# Fitting an antibody Fv to a bacterial cupin

A leucine in a loop near the start of the target, a bacterial cupin, stood out in this site: both chains of the starting antibody Fv leaned on it. The structures and binding outcomes described here all come from computation, and none was measured in an assay.

Target sequence: MIVAHQRDVLGTRMSSADAENVLKKVLISPNEGWGGYVMRSFEIGPYGHTPKHQHAWPHINYILGGKGILHLDGKDYPVEAGSFAYVPGDQIHQFQNISSEPFAFICIVPEEGDK

Starting Fv: VH: QVQLVQSGAEVKKPGSSVKVSCKASGGSIRKSVISWVRQAPGQGLEWMGWIVSILDKTNYAQKFQGRVIITADESSNTAYMELNSLKSEDTAVYYCAKSEIEEEDNTTILDSYDFEIWGQGTMVTVSS VL: DIVLTQTPLSLPVSLGDQASISCRSSQSLLDWESGNPLHWYLQKPGQSPKLLIYKISNRASGVPDRFSGSGSGTDFTLKISRVEAEDLGVYFCSQSDSYFTVTFGAGTKLELK

In silico complex, binder last:
């Protein structure tokens, strides 16, 4: 069991040609006792983005702050703090920060989706 | 510039414990990941665990869970690794190693988790 | 845990030869989310390991340009374009996962012959 703040979690800067200005933190995983799933936080810096991609596993997202676009299955959805999404498996998606302020969200995946 | 100096060789009996020290100079252990890696004679490298003292956080390899304790003393700029319930197969050289972390907007980031700086190693011999 | 398999385990060379050492991971590395790529170390006889290549292809400070790293997915390679006497020793690959655990390959001994 764990109660903590994300500022005290060690983060990793993403290093990919397909992504820009992305910081990832693994907050809760089976290592903390929650079997089968991983809760991650992502922070996308100014005008940054995740890859435009798809994968077999689904995920759930909740927007913590900032303003962005979720591209999902050919549509662009404006998202902001309090927005949430269910991204089914094998759906093309991308998160984009459309502002000069940080854009941050939670991403919950099945365990096999956190590599 | 940054150096890690470890405590001297030790000879231990089975069932006892050993505590190896790793003192940093030229840089602070507070803004580092200090990892412990061992190498049995003629064998490869085996990661044991790490400490991030700025976060007061440790992580241990499954094999050593319950037997290893990694600590840090920021006032002496020294990390420690204690291995309990020693067995003959624990005979090895024990290394500490340092990875650099960065802080950005009150966030601690490990961009590359490589072992940039290594201590000289501490031979621990477990024999009856 | 991710297993790293190095080949060959022993690589006899003559000085001036090219050398190539392989490291294969049991699952794909360098997913865009992982951020914990593959590294190479050299351990000379009687010495601590020293970082040689980090993040697949970046030479650590002071490492000569005759050393190069490459690869993607599960297959990674360290090359030495012209072996010198100071290059002899045991080469290890390593990786870390998103939980910051570390595994090493078994090592490749680069030796004269």
């Amino acid at each position: 069991m764990i109660v903590a703040h994300q500022r005290d979690v060690l983060g990793t800067r993403m290093s990919s040609a397909d992504a820009e200005n992305v910081l990832k933190k693994v907050l809760i995983s089976p290592n903390e006792g929650w079997g089968g799933y991983v809760m991650r936080s992502f922070e996308i810096g100014p005008y940054g983005h995740t890859p435009k991609h798809q994968h077999a596993w689904p995920h759930i997202n909740y927007i913590l702050g900032g303003k962005g676009i979720l591209h999902l299955d050919g549509k662009d959805y404006p998202v902001e703090a309090g927005s949430f999404a269910y991204v089914p498996g094998d759906q093309i998606h991308q998160f984009q920060n459309i502002s000069s302020e940080p854009f941050a969200f939670i991403c919950i995946v099945p365990e096999e989706g956190d590599k | 510039q940054v150096q890690l100096v470890q405590s001297g060789a030790e000879v231990k009996k089975p069932g006892s414990s050993v505590k190896v020290s790793c003192k940093a100079s030229g840089g602070s252990i507070r803004k580092s990941v200090i990892s412990w890696v061992r190498q049995a004679p003629g064998q490869g490298l085996e990661w044991m665990g790490w400490i991030v003292s700025i976060l007061d956080k440790t992580n241990y390899a499954q094999k050593f869970q319950g037997r290893v304790i990694i600590t840090a003393d920021e006032s002496s700029n020294t990390a420690y690794m204690e291995l309990n319930s020693l067995k003959s197969e624990d005979t090895a050289v024990y290394y500490c190693a340092k990875s650099e972390i960065e802080e950005e907007d009150n966030t601690t980031i490990l961009d590359s988790y490589d072992f940039e700086i290594w201590g000289q190693g501490t031979m621990v011999t477990v024999s009856s | 845990d991710i297993v790293l398999t190095q080949t060959p385990l022993s690589l006899p060379v003559s000085l001036g030869d090219q050398a190539s050492i392989s490291c294969r991971s049991s699952q794909s590395l360098l997913d865009w989310e992982s951020g914990n790529p593959l590294h190479w170390y050299l351990q000379k006889p009687g010495q601590s390991p020293k970082l040689l290549i980090y993040k697949i292809s970046n030479r650590a400070s002071g490492v000569p340009d005759r050393f190069s790293g490459s690869g993607s997915g599960t297959d990674f390679t360290l090359k030495i374009s012209r072996v010198e006497a100071e290059d002899l020793g045991v080469y290890f690959c390593s990786q870390s996962d998103s939980y910051f655990t570390v595994t090493f390959g078994a090592g490749t001994k680069l030796e004269l012959k």

Numbering is sequential along each chain rather than by an antibody scheme. Antibody residues carry a VH or VL label, and unlabelled residues belong to the target.

That leucine, L10, met CDR-H2, CDR-H3 and CDR-L3. CDR-H3 also formed backbone hydrogen bonds with G11 and salt bridges with R13. In CDR-L1, VL W32 lay in a largely hydrophobic patch around F42, while VL E33 paired with K24 and R40. Each candidate was built from the best design so far, called the reference, and compared with it.

## 1. CDR-H3 and CDR-L1

VH I109T + VL E33W + VL S34W was predicted to diminish binding sharply. VH I109 had rested against R13 and L23, VL E33 had supplied salt bridges, and VL S34 had only grazed K115. The candidate could not be placed reliably on the target, so its new contacts were unknown. Losing the acid while adding two bulky rings may have been too disruptive.

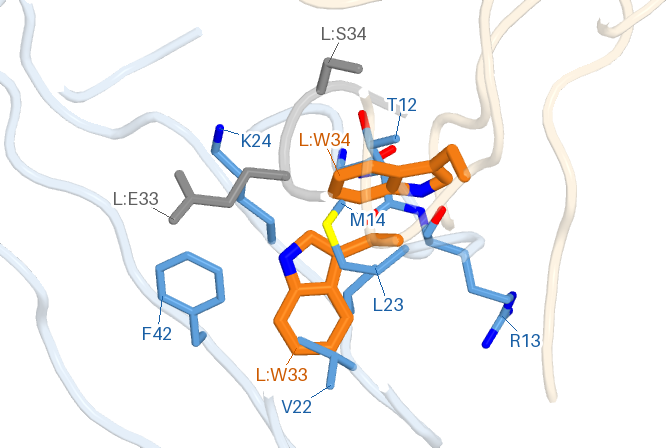
VL E33W + VL S34W laid onto the earlier pose near M14, K24 and F42, with old side chains gray, new ones orange and target residues blue. The close-ups each come from a single predicted structure, whose polar contacts are dashed; a bond that most other predictions lack is treated as absent in the text.

## 2. Two positions in CDR-H3

VH T107N + VH I109V ranked better and became the reference. The threonine had hardly reached the target, whereas VH N107 lay against L23 and K25 and hydrogen-bonded to the lysine, a natural partner for an amide oxygen. The smaller VH V109 kept L23 but gave up R13. The new polar contact plausibly helped, although the VH E102 salt bridge to R13 and the VL D31 contact with K115 disappeared.

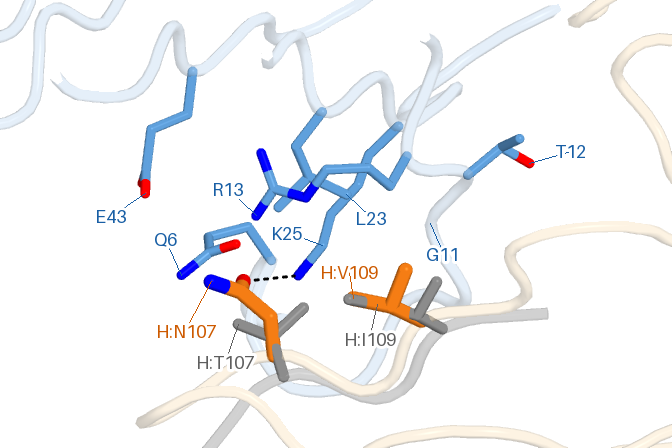
VH I109V + VH T107N with target R13, L23 and K25.

## 3. CDR-H3 and CDR-L3

With VH E104V + VH N107L + VL F100L, the modelled interaction became much weaker. VH V104 traded a salt bridge with R13 for contact with L23. VH L107 lay against K25 and E43, charged residues with which its side chain could not hydrogen-bond. VL L100 kept L10 but lost T12. New bonds from VH L110 and VH D111 to R13 evidently did not compensate.

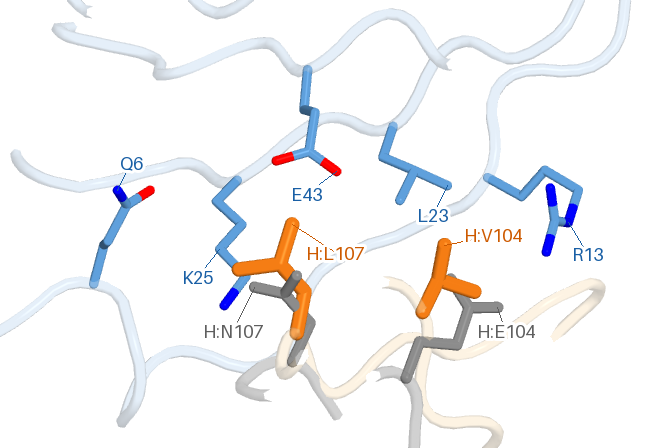
VH N107L + VH E104V with target R13, L23, K25 and E43.

## 4. Along CDR-H3

VH E104V + VH T108V + VH V109I left the ranking essentially unchanged, and the reference was kept. VH V104 lost the salt bridge and only brushed R13, while VH I109 reached T12 and R13 as well as L23. VH V108 preserved the L10 contact and the backbone bond to G11, which needs no side-chain hydroxyl. Extra packing may have offset the lost charge pair.

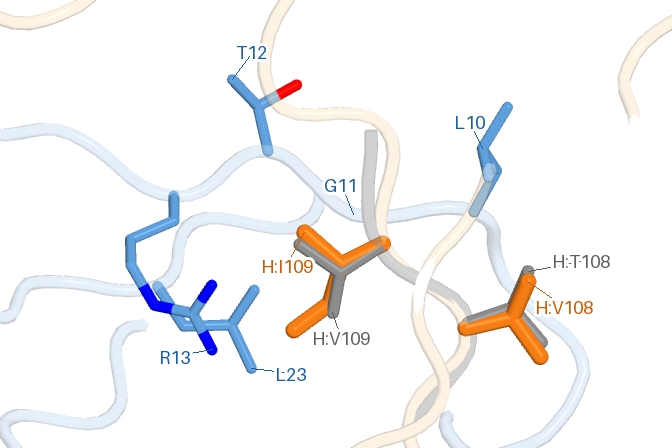
VH V109I + VH T108V with target L10, G11, T12, R13 and L23.

## 5. CDR-H2 and CDR-L3

VH L55D + VL F100L ranked far worse. VH L55 had covered D8 and L10, but the aspartate scarcely met D8, whose negative charge it shared. VL L100 made only glancing contact with L10 and T12, where the phenyl ring had sat snugly. Uncovering L10 from both sides was a likely cause.

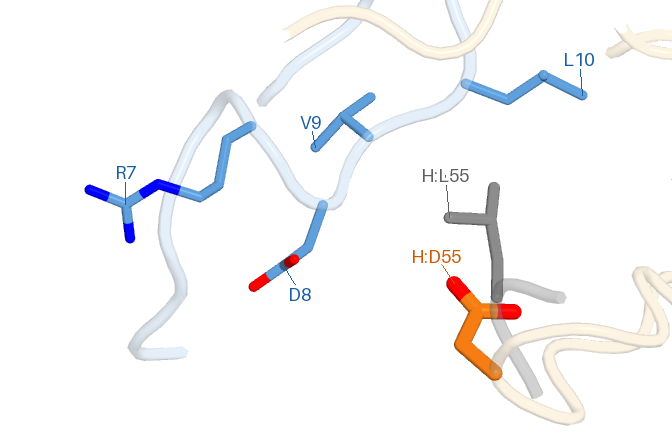
VH L55D with target D8 and L10.

## 6. CDR-H2 and CDR-L1

Predicted binding diminished with VH L55R + VL E33Q. VH R55 formed a salt bridge with D8 but left L10, which VH W50 now touched. VL Q33 replaced the salt bridges to K24 and R40 with hydrogen bonds, and removed a like-charge approach to D114. One inference was that the new charge pair could not repay the lost packing and salt bridges.

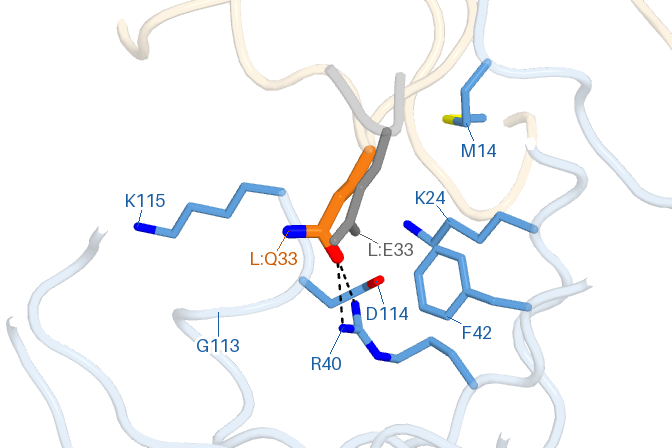
VL E33Q with target K24, R40, F42 and D114.

## 7. CDR-H2, CDR-H3 and CDR-L3

VH L55V + VH E104Q + VL D97N weakened the modelled interaction. Valine kept the contact of VH position 55 with D8 but seemed too short to reach L10. VH Q104 held R13 by a hydrogen bond instead of a salt bridge, and VL position 97 had no stable contact in either form. Hydrophobicity without reach may not have sufficed in CDR-H2.

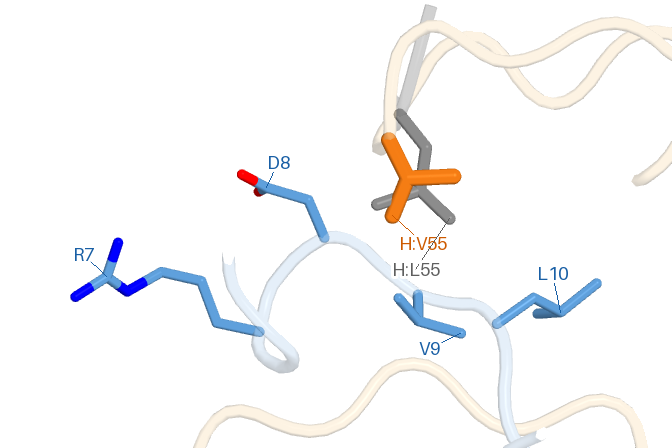
VH L55V with target D8 and L10.

## 8. CDR-H2 and CDR-H3

The candidate VH L55Y + VH E104F + VH L110A ranked much worse and yielded no trustworthy pose. Both leucines had touched L10, and VH E104 had paired with R13. Alanine would offer L10 little surface, and the rings might have crowded the site, but no new contacts were available to confirm this.

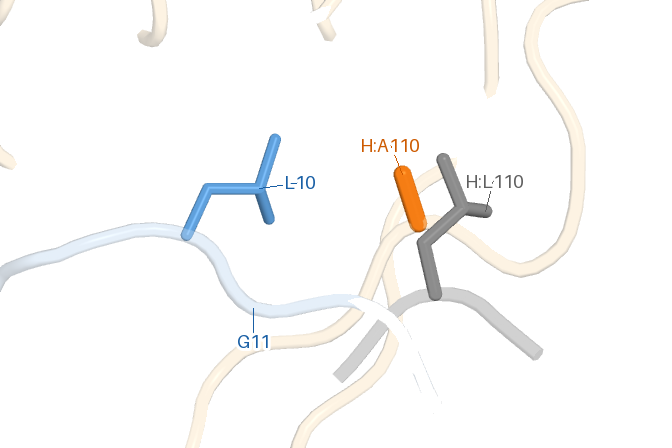
VH L110A with target L10 and G11.

## 9. Aromatic rings in CDR-H3

VH N107F + VH S112F was predicted to diminish binding greatly. VH F107 lay against L23, K25 and E43 but could not hydrogen-bond to K25, and VH position 112 stayed clear of the target. VH D111 gained a salt bridge to R13 and VL K55 a hydrogen bond to S15. Together with candidate 3, this suggested that VH position 107 needed a polar group more than added bulk.

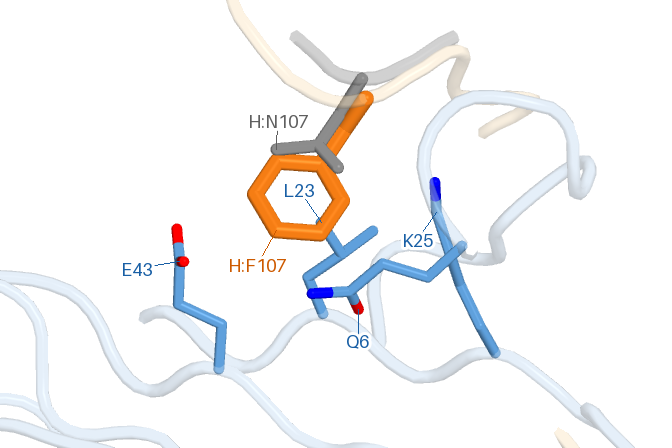
VH N107F with target L23, K25 and E43.

## 10. CDR-H3 and CDR-L1

VH T108V + VH L110I + VL W32F was predicted to boost binding, and all three substitutions entered the reference. VH V108 lost contact with L10 but kept its backbone bond to G11. VH I110 kept both and added a backbone bond to R13. Valine and isoleucine branch near the backbone and favor extended conformations, which may have helped CDR-H3 pair with this target strand.

VL F32 retained the tryptophan's contacts with M14, V22, F42, T50, P51 and H53, and also touched A19. A smaller ring was therefore enough for this patch, though its share of the gain was unknown.

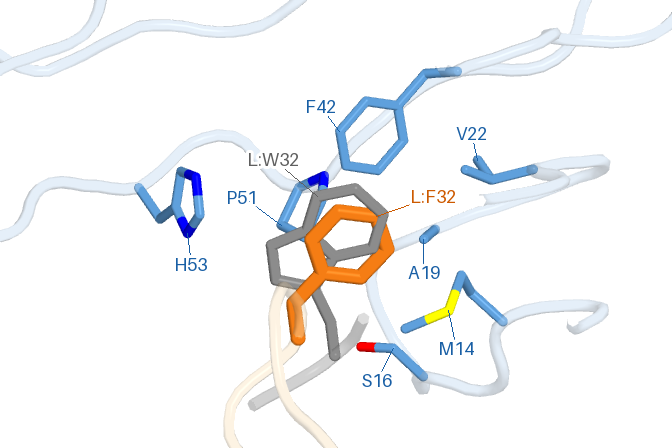
VL W32F with target M14, A19, V22, F42, P51 and H53.

## 11. CDR-L1 and CDR-L3

VL P37S + VL F100H ranked about level with the reference and was not adopted. VL position 37 had no lasting contact before or after. VL H100 still lay against L10, and its polar ring added a hydrogen bond to that residue's backbone. VH W50 and VH V108 also gained contact with L10, but VL S98 lost its hydrogen bond to D114, perhaps cancelling the benefit.

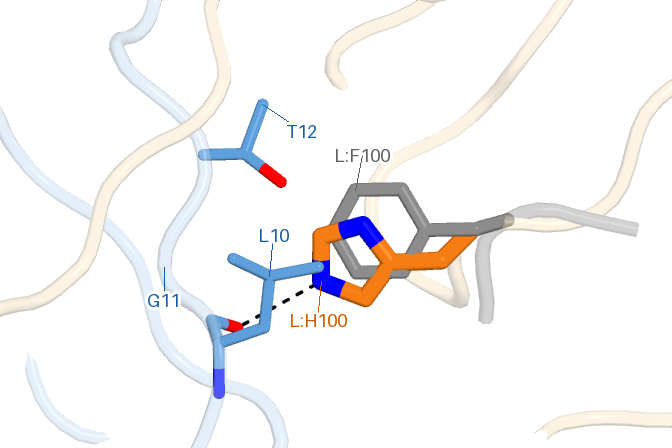
VL F100H with target L10, G11 and T12.

## 12. CDR-H3 and CDR-L3

The modelled interaction got weaker with VH V108L + VL S98K. VH L108 kept the backbone bond to G11. The serine had hydrogen-bonded to K24 and D114, whereas VL K98 left K24 and formed a salt bridge with D114. The pose shifted, with VH I110 losing its bond to R13 and VL F32 losing M14 and A19. The attractive local charge pair may have come at the expense of the overall fit.

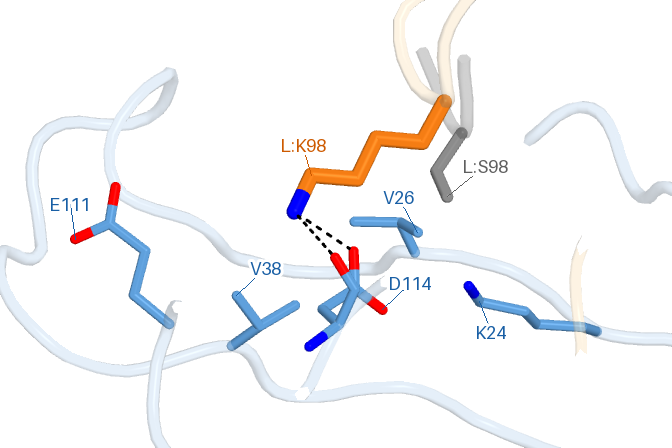
VL S98K with target K24, V26 and D114.

## 13. CDR-H3 and CDR-L3

VH S99T + VH E104V + VL F100H ranked better and was carried forward. VH position 99 made no stable contact either way. VH V104 exchanged the R13 salt bridge for hydrophobic contact with L23. VL H100 hydrogen-bonded to the L10 backbone and extended the ring's packing to G11 and T12. VH W50 reached L10 and VH K57 reached D8, although VH D105 neared the like-charged E43 and VL S98 lost its bond to D114.

VH E104V and VL F100H had each appeared in a candidate that ranked level, so the gain may have depended on the combination.

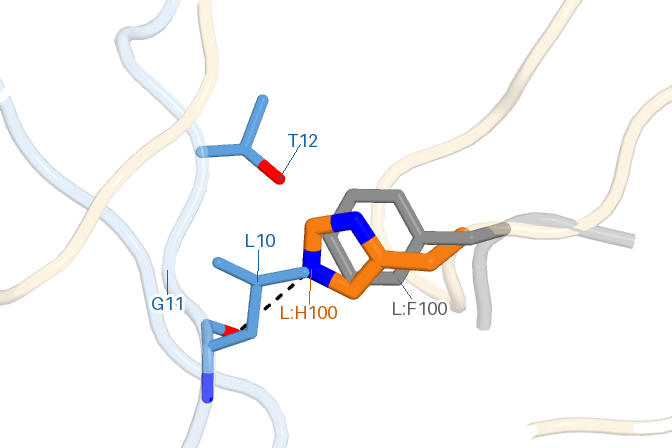
VL F100H with target L10, G11 and T12.

## 14. CDR-H1 and CDR-L3

VH V33L + VL Y99N diminished predicted binding. VH L33 just grazed L10, where the valine had made no stable contact. The tyrosine had rested on V26 and D114 and hydrogen-bonded to the D114 backbone, but the shorter VL N99 only skimmed S29 and N31. VL S98 regained D114 while losing K24, and VH K57 left D8. Either substitution could have been responsible.

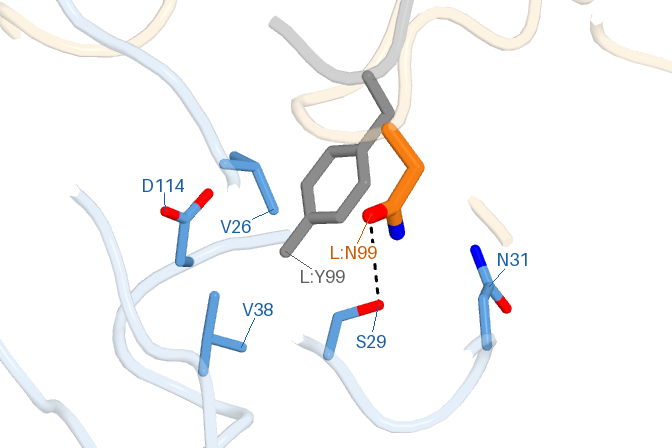
VL Y99N with target V26, S29, N31 and D114.

## 15. CDR-H1, CDR-H3 and CDR-L3

VH V33L + VH D114N + VL T101L ranked worse. VH L33 again only brushed L10, and the other two positions had no lasting contact before or after. VL S98 even regained its hydrogen bond to target D114. The contacts did not explain the decline, though VH V33L was common to this candidate and the previous one.

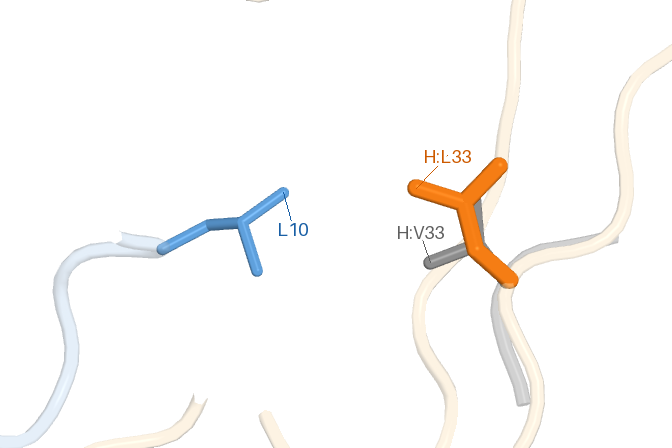
VH V33L with target L10.

## 16. Across the VL loops

VL L30G + VL N58D + VL Y99N made no appreciable difference to predicted binding, so the reference stood. VL positions 30 and 58 stayed off the target. VL N99 again gave up the tyrosine's contacts, while VL E33 swapped a hydrogen bond to K24 for one to H53 and VL S98 bonded to D114. The tyrosine thus seemed dispensable in this setting.

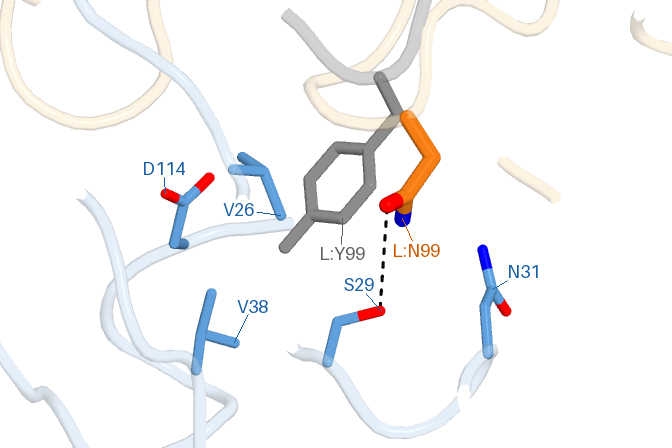
VL Y99N with target V26, S29, N31 and D114.

## The final design

Candidate 13 was the best overall and ranked far better than the start, with a confidently predicted interface. It carried VH S99T + VH E104V + VH T107N + VH T108V + VH I109V + VH L110I + VL W32F + VL F100H.

Final Fv: VH: QVQLVQSGAEVKKPGSSVKVSCKASGGSIRKSVISWVRQAPGQGLEWMGWIVSILDKTNYAQKFQGRVIITADESSNTAYMELNSLKSEDTAVYYCAKTEIEEVDNNVVIDSYDFEIWGQGTMVTVSS VL: DIVLTQTPLSLPVSLGDQASISCRSSQSLLDFESGNPLHWYLQKPGQSPKLLIYKISNRASGVPDRFSGSGSGTDFTLKISRVEAEDLGVYFCSQSDSYHTVTFGAGTKLELK

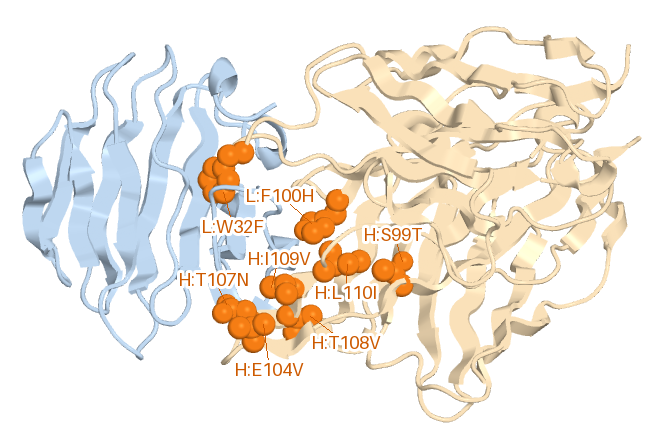
The whole final complex, with the target pale blue, the Fv pale orange and side chains that differ from the start as orange spheres.

## What this target wants

Substitutions always came in groups, so each preference is an inference. The predictions favored hydrophobic cover for L10, supplied by VH W50, VH L55 and a ring at VL position 100, where histidine could also bond to the target backbone. They favored branched residues at VH positions 108 to 110, with backbone bonds to G11 and R13. Valines at VH positions 104 and 109 suited L23, while VH E102 paired with R13 in the final model. The charged K25 and E43 were best met by an amide at VH position 107. On the VL side, the predictions favored an aromatic ring at position 32 for the F42 patch, an acid at 33 for R40, and a small polar residue at 98 near K24.

The predictions argued against replacing VH L55, putting large hydrophobic residues at VH position 107, or using leucine at VH position 33 or VL position 100. They also discouraged gaining a salt bridge at the cost of hydrophobic packing or backbone pairing.